# Nanobody variants against a YCII-related domain-containing protein from Chloroflexota

Target sequence, possibly one domain of the protein: MFVMIYTQGPAWQTVKTVAELPFYREHSKYMRQVFETGQLLMGGPFLDNQGAIAILDVEDEAQARKIVAHDPFVQARVVEPHLHPWHAYFNQYQARTTPSGS

Starting nanobody, numbered sequentially like the target: EVQLVESGGGLVQPGGSLTLSCAASGFTFSDYNMAWYRQAPGKKRELVAFINVDGGTLYMDSVKGRFTISRDNAKNSVYLQMNSLRAEDTAVYYCAAGHVDEIEESWGQGTLVTVSS

A model of the two together, with the target as the first chain:
């Protein structure tokens, strides 16, 4: 898996919410598409408006880099991406995804 | 190899106009998002204008309504039309290119714009 940390990029503008950033609608649509393919495990903005995190469920770094490069926020330099290969050594989230009565 | 060569910088009076050009070579220009950045002495490099492969644009608030970015894919060129120039627009202006499938950008050498009486 890969962790991607977004920090503020050179096109970041002072805003009240991330929804006011340039290309937010395109970015939101793109991230939903990645999530629906199962390649985005979880993600969201930092509540202090300093950036965001995404956990990518892919094994190939080339695929992870392409996912990041296609993000409208990355393309327009609204954010700066920092991509790292990552292990979830401490992970309690799987208990929340276990279906009832399985 | 991505090569970017800026031109059109110079000395201009406040309120004047200038057009910057960036000639690109060594790549499929239509697959690249293009941008102009600037860096004034003692300041961080900042984005000025951005244009994506589909022609969608973004401008920083400090230049909105005064600057226009455009691209000509037939000439492998990106332009920055600068109007109503102010002293605070004095900087070295850099052309940048980023392939739609890649994270990294390539940069030109810069062209100096001086706005002075």
């Amino acid at each position: 898996m890969f962790v991607m940390i977004y920090t503020q990029g050179p096109a970041w503008q002072t805003v009240k919410t991330v929804a006011e950033l340039p290309f937010y609608r395109e970015h939101s649509k793109y991230m939903r598409q990645v999530f629906e393919t199962g390649q985005l495990l979880m993600g969201g903005p930092f509540l202090d408006n300093q950036g965001a995190i995404a956990i990518l469920d892919v094994e190939d770094e080339a695929q992870a880099r392409k996912i990041v490069a296609h993000d409208p926020f990355v393309q327009a330099r609204v954010v700066e991406p920092h991509l790292h290969p990552w292990h979830a050594y401490f992970n309690q989230y799987q208990a929340r995804t276990t279906p009832s009565g399985s | 190899e991505v090569q970017l060569v800026e031109s059109g910088g110079g000395l201009v009076q406040p309120g004047g106009s200038l057009t910057l050009s960036c000639a690109a070579s060594g790549f499929t220009f239509s697959d690249y998002n293009m941008a102009w950045y600037r860096q004034a002495p003692g300041k961080k490099r900042e984005l000025v204008a951005f244009i994506n492969v589909d022609g969608g644009t973004l401008y920083m608030d400090s230049v909105k309504g005064r600057f226009t970015i455009s691209r000509d894919n037939a000439k492998n060129s990106v332009y920055l039309q600068m109007n109503s120039l102010r002293a605070e627009d004095t900087a070295v202006y850099y052309c940048a290119a980023g392939h739609v499938d890649e994270i990294e950008e390539s940069w030109g050498q810069g062209t100096l714009v001086t706005v002075s009486s």

All structures and effects described here come from computational prediction, and none has been confirmed by experiment.

## Trial 1: Asn52Asp, Leu58Val, Glu105Asp

In the nanobody's CDR2, Asn52 makes no steady contact, while Leu58 rests on target Pro22 and Phe23. In CDR3, Glu105 forms a salt bridge with target Arg77. Predicted affinity following the three mutations turns out far lower, so the starting design remains the current lead. The variant has no reliable modelled pose. Shortening two contacting side chains may leave them out of reach of their partners.

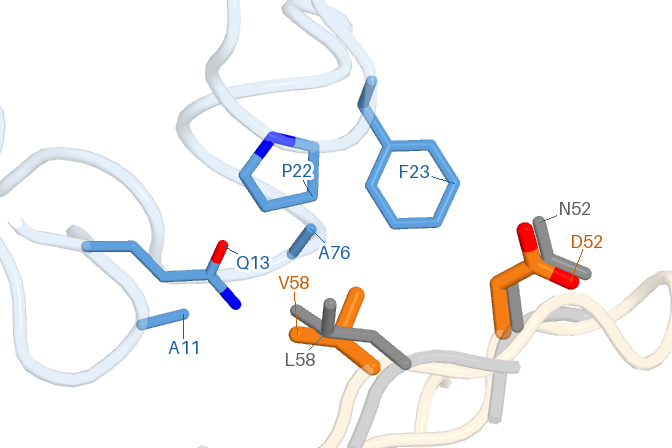
Leu58Val and Asn52Asp near target Pro22 and Phe23, with old side chains gray, new ones orange and target residues blue. These views use one predicted model apiece and draw its polar contacts as dashes; the text follows the consensus of the predictions, so the two can differ.

## Trial 2: Leu58Glu, Ile103Leu, Glu104Pro

Leu58 changes along with two CDR3 residues. Ile103 nestles against target Arg65, Val68, Ala69 and Pro81, with a backbone hydrogen bond to Arg77, and Glu104 pairs with target Arg65. In predicted binding, the variant is severely impaired. Its contacts cannot be assigned, but proline removes a charge and restricts the backbone, which could displace neighboring residue 103.

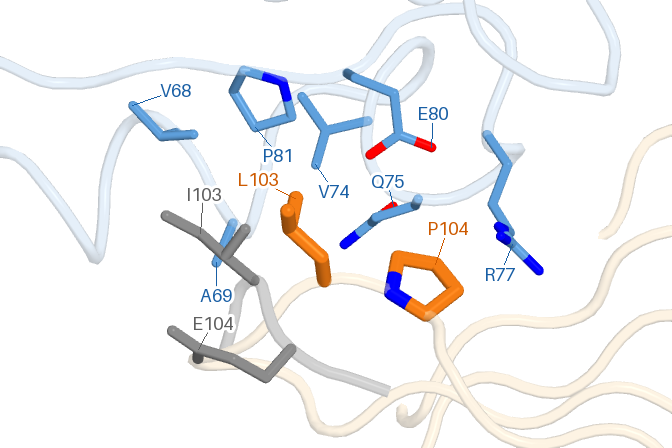
Ile103Leu and Glu104Pro beside target Val68, Ala69, Arg77 and Pro81.

## Trial 3: Thr57Phe, Asp101His, Ile103Glu

Thr57 in CDR2 grazes target Phe23. Asp101 in CDR3 lies against target Lys66 and hydrogen-bonds to His70, on the helix that Ile103 also touches. The predicted outcome, relative to the current lead, is a large loss. No dependable complex emerges. One plausible cost is placing a carboxylate against the target's nonpolar Val68 and Ala69.

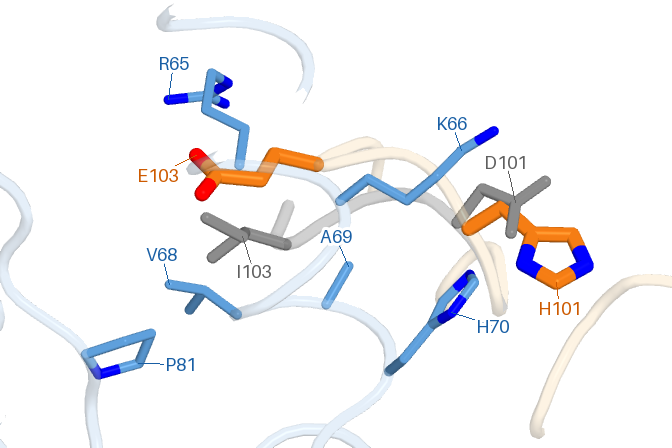
Ile103Glu and Asp101His, overlaid on the current lead's pose, with target Lys66, Val68, Ala69 and His70.

## Trial 4: Met34Phe, Val100Thr, Ile103Leu, Glu104Pro

Met34 in CDR1 has no steady partner, and Val100 in CDR3 brushes target Ala69, His70 and Gln75. Ile103 and Glu104 both meet target Arg65. Computed affinity after these mutations is much lower, and the binding geometry is unresolved. Trial 2 shares Ile103Leu and Glu104Pro, which casts suspicion on that pair without distinguishing between them.

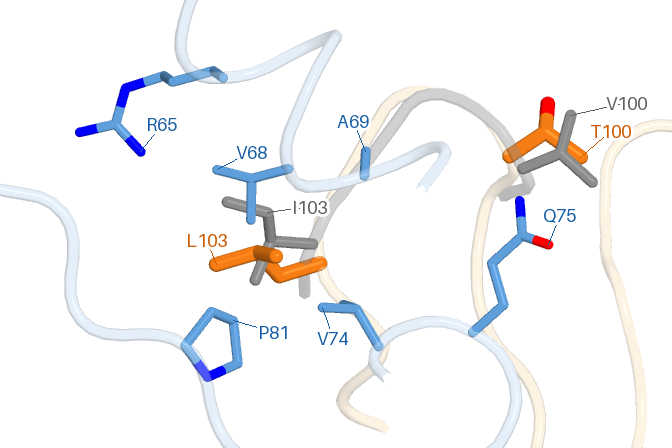
Ile103Leu and Val100Thr near target Arg65, Val68, Ala69 and Gln75.

## Trial 5: Val100Asn, Ile103Tyr, Glu104Trp

All three positions face the target helix bearing Arg65 and Ala69: Val100 loosely, Ile103 through packing and Glu104 through its charge. Binding-wise, the variant is predicted to be greatly impaired. It cannot be placed with confidence. Two adjacent aromatic side chains may be too bulky here, and tryptophan cannot replace the salt bridge.

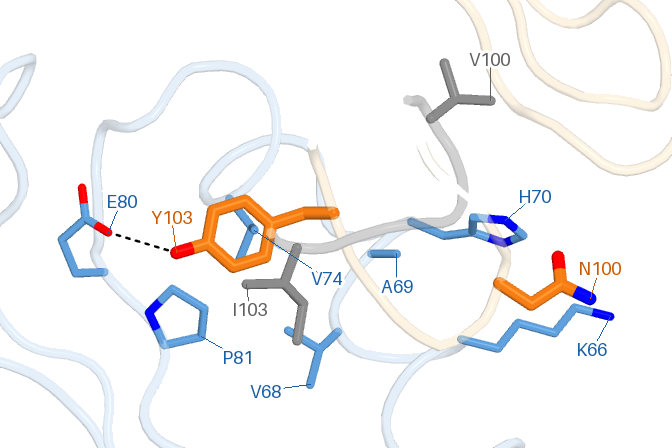
Ile103Tyr and Val100Asn with target Val68, Ala69, His70 and Pro81.

## Trial 6: Phe50Val, Thr57Trp, Glu102Arg

Phe50 in CDR2 spans target Phe23, Gln75 and Ala76. Thr57 only skims target Phe23, as Glu102 in CDR3 does target Ala69. Against the current lead, the computed binding outcome is a heavy loss, with no trustworthy pose. Valine probably cannot cover the surface that the ring does, and the new arginine could repel target Arg65 and Lys66.

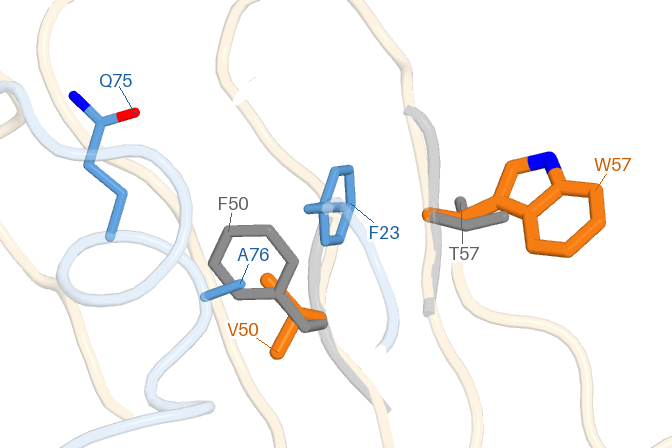
Phe50Val and Thr57Trp, superimposed on the current lead's pose, with target Phe23, Gln75 and Ala76.

## Trial 7: Asn33Gln, Phe50Tyr, Glu102Ala, Glu104Tyr

Asn33 in CDR1 lightly touches target Gln75, which Phe50 also contacts. Glu102 sits by target Ala69, and Glu104 pairs with target Arg65. Expected affinity following these mutations turns out far lower. The new contacts are uncertain. Burying a hydroxyl at position 50 and removing two acids near a basic patch are both possible causes.

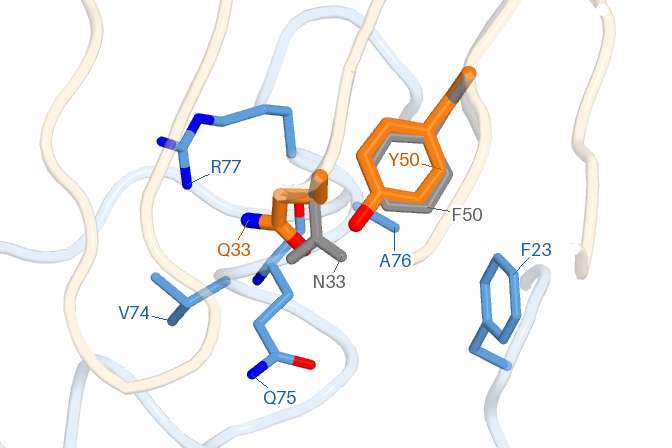
Phe50Tyr and Asn33Gln, placed in the current lead's pose, near target Phe23, Gln75 and Ala76.

## Trial 8: Met34Phe, Leu58Glu, Glu105Tyr

Met34 lacks a steady contact, Leu58 covers target Pro22 and Phe23, and Glu105 pairs with target Arg77. In modelled binding, the variant is essentially unchanged, and the current lead stays.

Glu58 keeps both of leucine's partners, and Tyr105 lies against target Arg77 without a salt bridge. Elsewhere, framework Leu47 loses target Pro10, and Asp101 loses target Lys66. Packing may thus substitute for charge at position 105, although opposing effects could be cancelling. Leu58Glu also looks unlikely to explain trial 2 by itself.

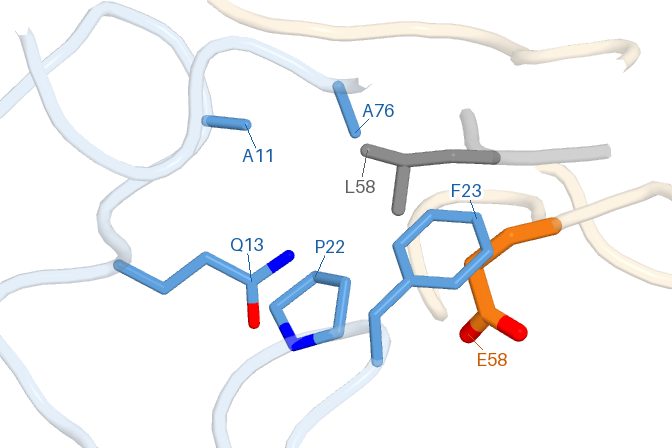
Leu58Glu beside target Pro22 and Phe23.

## Trial 9: Phe29Ile, Leu58Ala, Glu104Asp, Glu105Gln

Phe29 in CDR1 makes no lasting contact. Leu58 meets target Pro22 and Phe23, while Glu104 and Glu105 bridge to target Arg65 and Arg77, respectively. Compared with the current lead, the predicted outcome is a loss. No clear pose is available to explain it, though alanine would offer little packing surface at position 58.

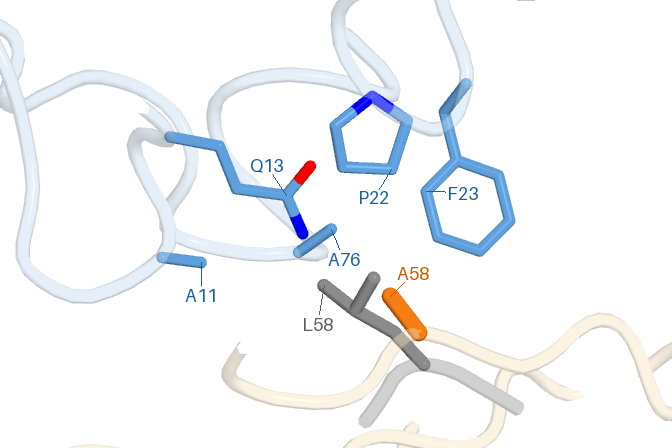
Leu58Ala near target Gln13, Pro22 and Phe23.

## Trial 10: Leu58Tyr, Tyr59Leu, Val100Tyr, Ile103Trp

In CDR2, Leu58 rests on target Pro22 and Phe23, and Tyr59 grazes target Gln13. Val100 and Ile103 face the target helix around Ala69. Predicted affinity after these mutations is sharply lower. The nanobody finds no convincing position, perhaps because three enlarged side chains crowd the interface.

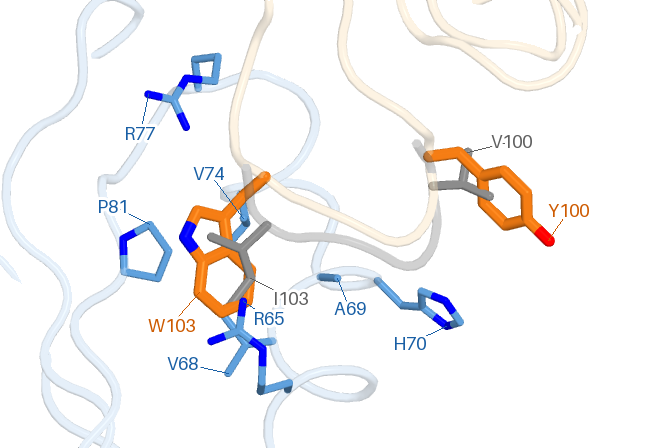
Ile103Trp and Val100Tyr with target Val68, Ala69, His70 and Pro81.

## Trial 11: Val100Ile, Asp101Ser, Ile103Asn

Val100 brushes target His70, Asp101 hydrogen-bonds to it, and Ile103 covers target Val68 and Ala69. For binding, the variant is computed to be strongly impaired, and its placement is unreliable. Asparagine is close to isoleucine in size but polar, so lost hydrophobic packing is a reasonable suspect. Serine may also fall short of target His70.

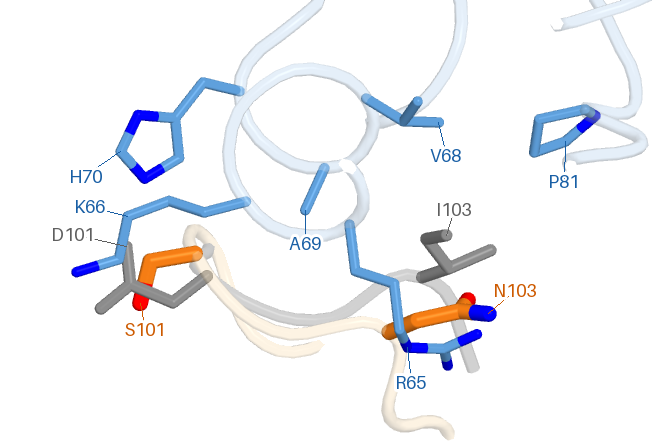
Ile103Asn and Asp101Ser, overlaid on the current lead's pose, beside target Lys66, Val68, Ala69 and His70.

## Trial 12: Phe50Met, Gly56Lys, Thr57Ile, Glu102Asp

Phe50 contacts target Phe23, Gln75 and Ala76, whereas Gly56, also in CDR2, has no steady partner. Thr57 and Glu102 just reach target Phe23 and Ala69, respectively. The predicted binding outcome, relative to the current lead, is a gain, and all four mutations are carried forward.

Met50 keeps target Gln75 and Ala76 but leaves Phe23, which the nanobody's Lys56 now covers. Ile57 makes no steady contact. Asp102 forms a salt bridge with target Arg65, and Val100 gains a backbone hydrogen bond to target His70. In exchange, Leu47 loses target Ala11, and target Arg77 loses both its backbone hydrogen bond with Ile103 and its packing with Glu105. The new interactions presumably outweigh these losses, but no single mutation can take the credit.

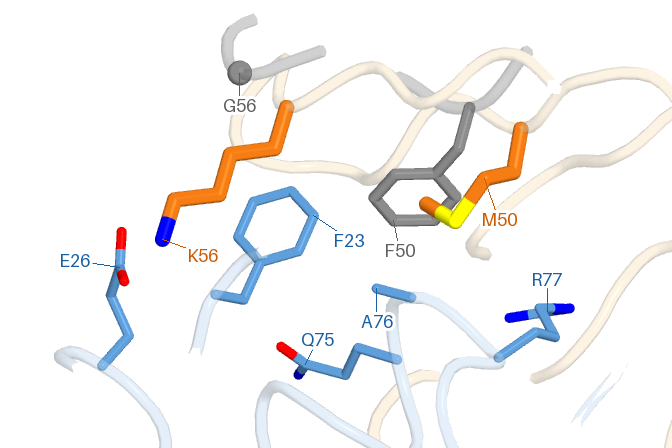
Phe50Met and Gly56Lys with target Phe23, Glu26, Gln75 and Ala76.

## Trial 13: Val100Ile, Asp102Glu, Glu104Asp

In the current lead, Val100 has a backbone hydrogen bond to target His70, and both Asp102 and Glu104 pair with target Arg65. Modelled affinity following the mutations turns out lower, so they are not kept.

Ile100 retains the hydrogen bond and Asp104 the salt bridge, while Glu105 regains packing against target Arg77. Glu102, however, only grazes target Arg65 and Ala69. Losing its bridge may matter in this background, and it illustrates that acids of different length can make different contacts.

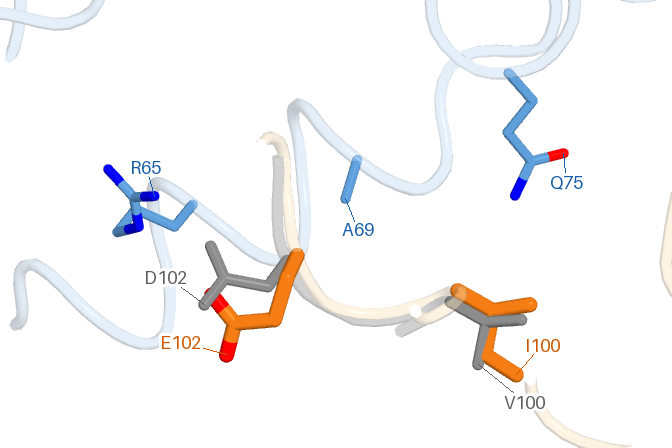
Val100Ile and Asp102Glu near target Arg65, Ala69 and Gln75.

## Trial 14: Ile57Trp, Asp101Ile, Ile103Met

Ile57 has no steady partner, Asp101 engages target Lys66 and His70, and Ile103 sits on target Val68, Ala69 and Pro81. In predicted binding, this variant is severely impaired, with no well-defined complex. Isoleucine at 101 cannot make a side-chain hydrogen bond, and flexible methionine may fit position 103 less well than a branched residue.

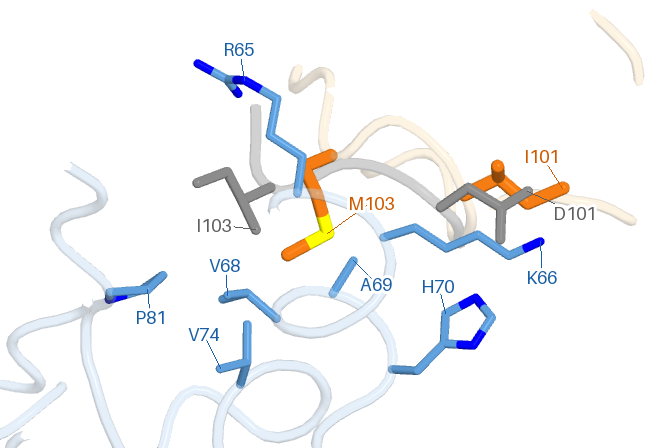
Ile103Met and Asp101Ile, superimposed on the current lead's pose, with target Lys66, Val68, His70 and Pro81.

## Trial 15: Met50Phe, Asp102Glu, Glu105Leu

Met50 touches target Gln75 and Ala76, while Asp102 and Glu105 form salt bridges with target Arg65 and Arg77, respectively. With the current lead as the comparison, the computed binding outcome is a large gain, and this variant takes its place.

Phe50 reaches target Phe23 as well as Gln75 and Ala76, Leu105 lies against target Arg77, and Glu102 merely brushes target Ala69. Leu47 recovers target Ala11. Ile103 recovers its backbone hydrogen bond to target Arg77 but leaves Pro81, and Val100 loses its bond to target His70.

Both mutated acids give up their salt bridges, so better packing is a likely explanation: arginine's long stem can accept a nonpolar neighbor. Because Asp102Glu also appears in trial 13, the bridge at 102 does not seem decisive. The contributions of Met50Phe and Glu105Leu cannot be separated.

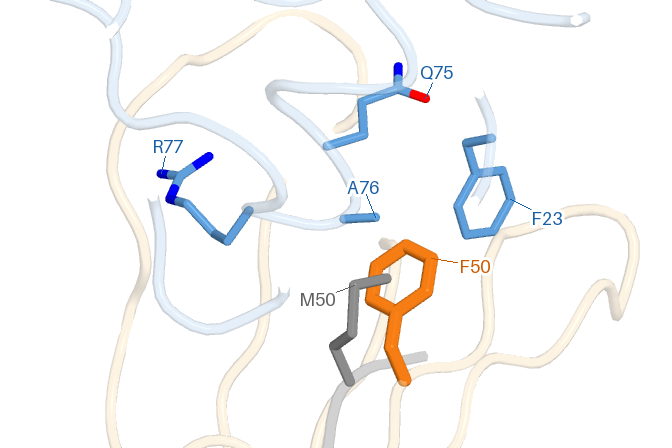
Met50Phe beside target Phe23, Gln75, Ala76 and Arg77.

## Trial 16: Lys56Ile, Leu58Phe, Val100Lys, Glu104Gln

In the current lead, Lys56 rests on target Phe23 and also pairs with target Glu26. Leu58 covers target Pro22 and Phe23, Val100 skims the target around His70, and Glu104 bridges to target Arg65. Expected affinity after these mutations is far lower. No credible pose results, but neither Ile56 nor Gln104 can form a salt bridge, and Lys100 would bring positive charge toward a basic helix.

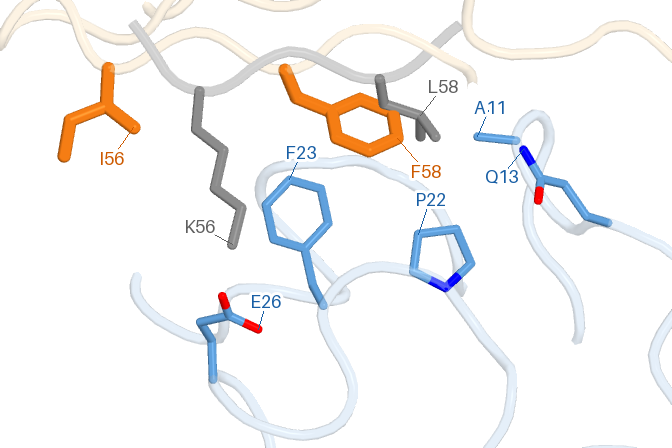
Leu58Phe and Lys56Ile near target Pro22, Phe23 and Glu26.

## Trial 17: Asn52Val, Leu58Thr, Ile103Tyr, Leu105Asp

Asn52 now grazes target Phe23, which Leu58 also contacts. Ile103 meets target Arg65, Val68 and Ala69, and Leu105 leans on target Arg77. Binding-wise, the variant is predicted to be greatly impaired, and its contacts are undetermined. As in trial 5, tyrosine may be too large for position 103.

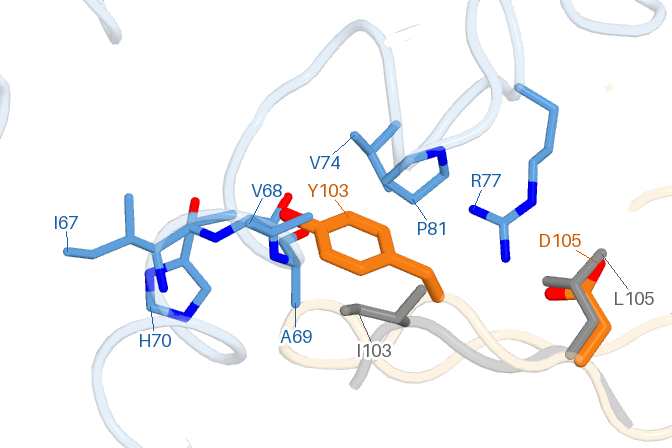
Ile103Tyr and Leu105Asp, placed in the current lead's pose, with target Val68, Ala69 and Arg77.

## Trial 18: Asn33Pro, Phe50Val, Asn52Asp, Leu105Ile

Asn33 and Asn52 lightly touch target Gln75 and Phe23, respectively, and Phe50 packs against both target residues. Leu105 contacts target Arg77. The modelled binding outcome against the current lead is a large loss, without a dependable pose. Phe50Val recurs from trial 6 and Asn52Asp from trial 1, so either may contribute, and proline could distort CDR1.

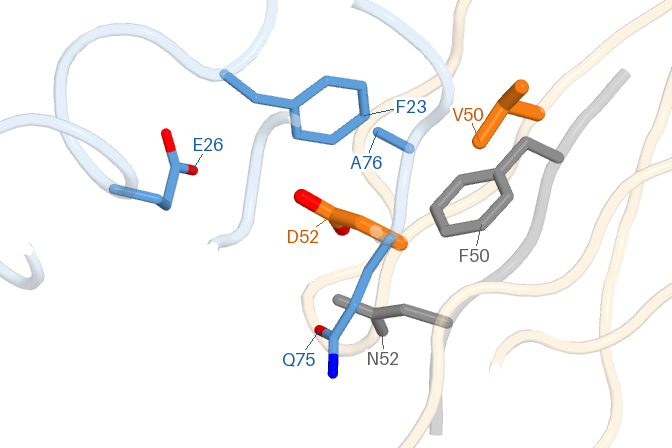
Phe50Val and Asn52Asp beside target Phe23, Glu26, Gln75 and Ala76.

## The final design: Gly56Lys, Thr57Ile, Glu105Leu

The best design overall is the variant from trial 15. It differs from the start at three positions, has a confidently modelled interface and is predicted to bind far better.

Final sequence: EVQLVESGGGLVQPGGSLTLSCAASGFTFSDYNMAWYRQAPGKKRELVAFINVDGKILYMDSVKGRFTISRDNAKNSVYLQMNSLRAEDTAVYYCAAGHVDEIELSWGQGTLVTVSS

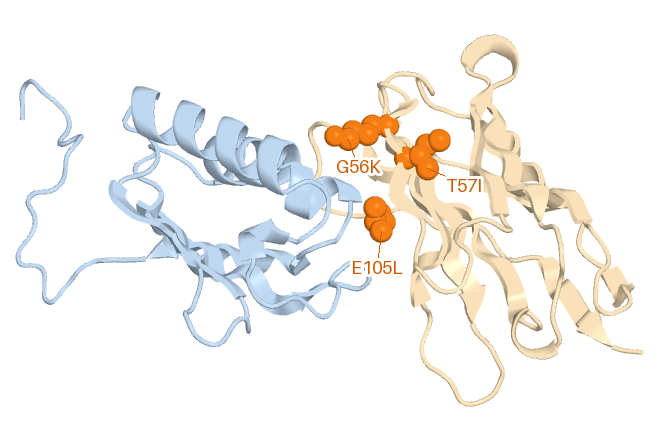
The whole final complex, with the target pale blue, the nanobody pale orange and side chains that differ from the start as orange spheres.

## What this target wants from a binder

In CDR3, the predictions favor isoleucine at 103 against target Val68 and Ala69, flanked by acids: Asp101 for target Lys66 and His70, and Glu104 for target Arg65. Position 105 needs no charge, and leucine packing against target Arg77 features in the best design.

In CDR2, they favor enclosing target Phe23 with aromatic Phe50, Leu58 and Lys56, whose charge also reaches target Glu26. Methionine at 50 and glutamate at 58 can be accommodated in some combinations. Framework Tyr37, Leu47 and Met60 supply nonpolar contacts to target Pro10 and Ala11, though no trial varies them.

The predictions disfavor replacing Ile103, since every variant that does so fares far worse, whether the substitute is polar, charged, aromatic or aliphatic. Losses also accompany every change at Asp101 or Glu104, valine or tyrosine at 50, and aspartate at 105. Because the mutations always come in groups, these preferences are inferences from recurring patterns.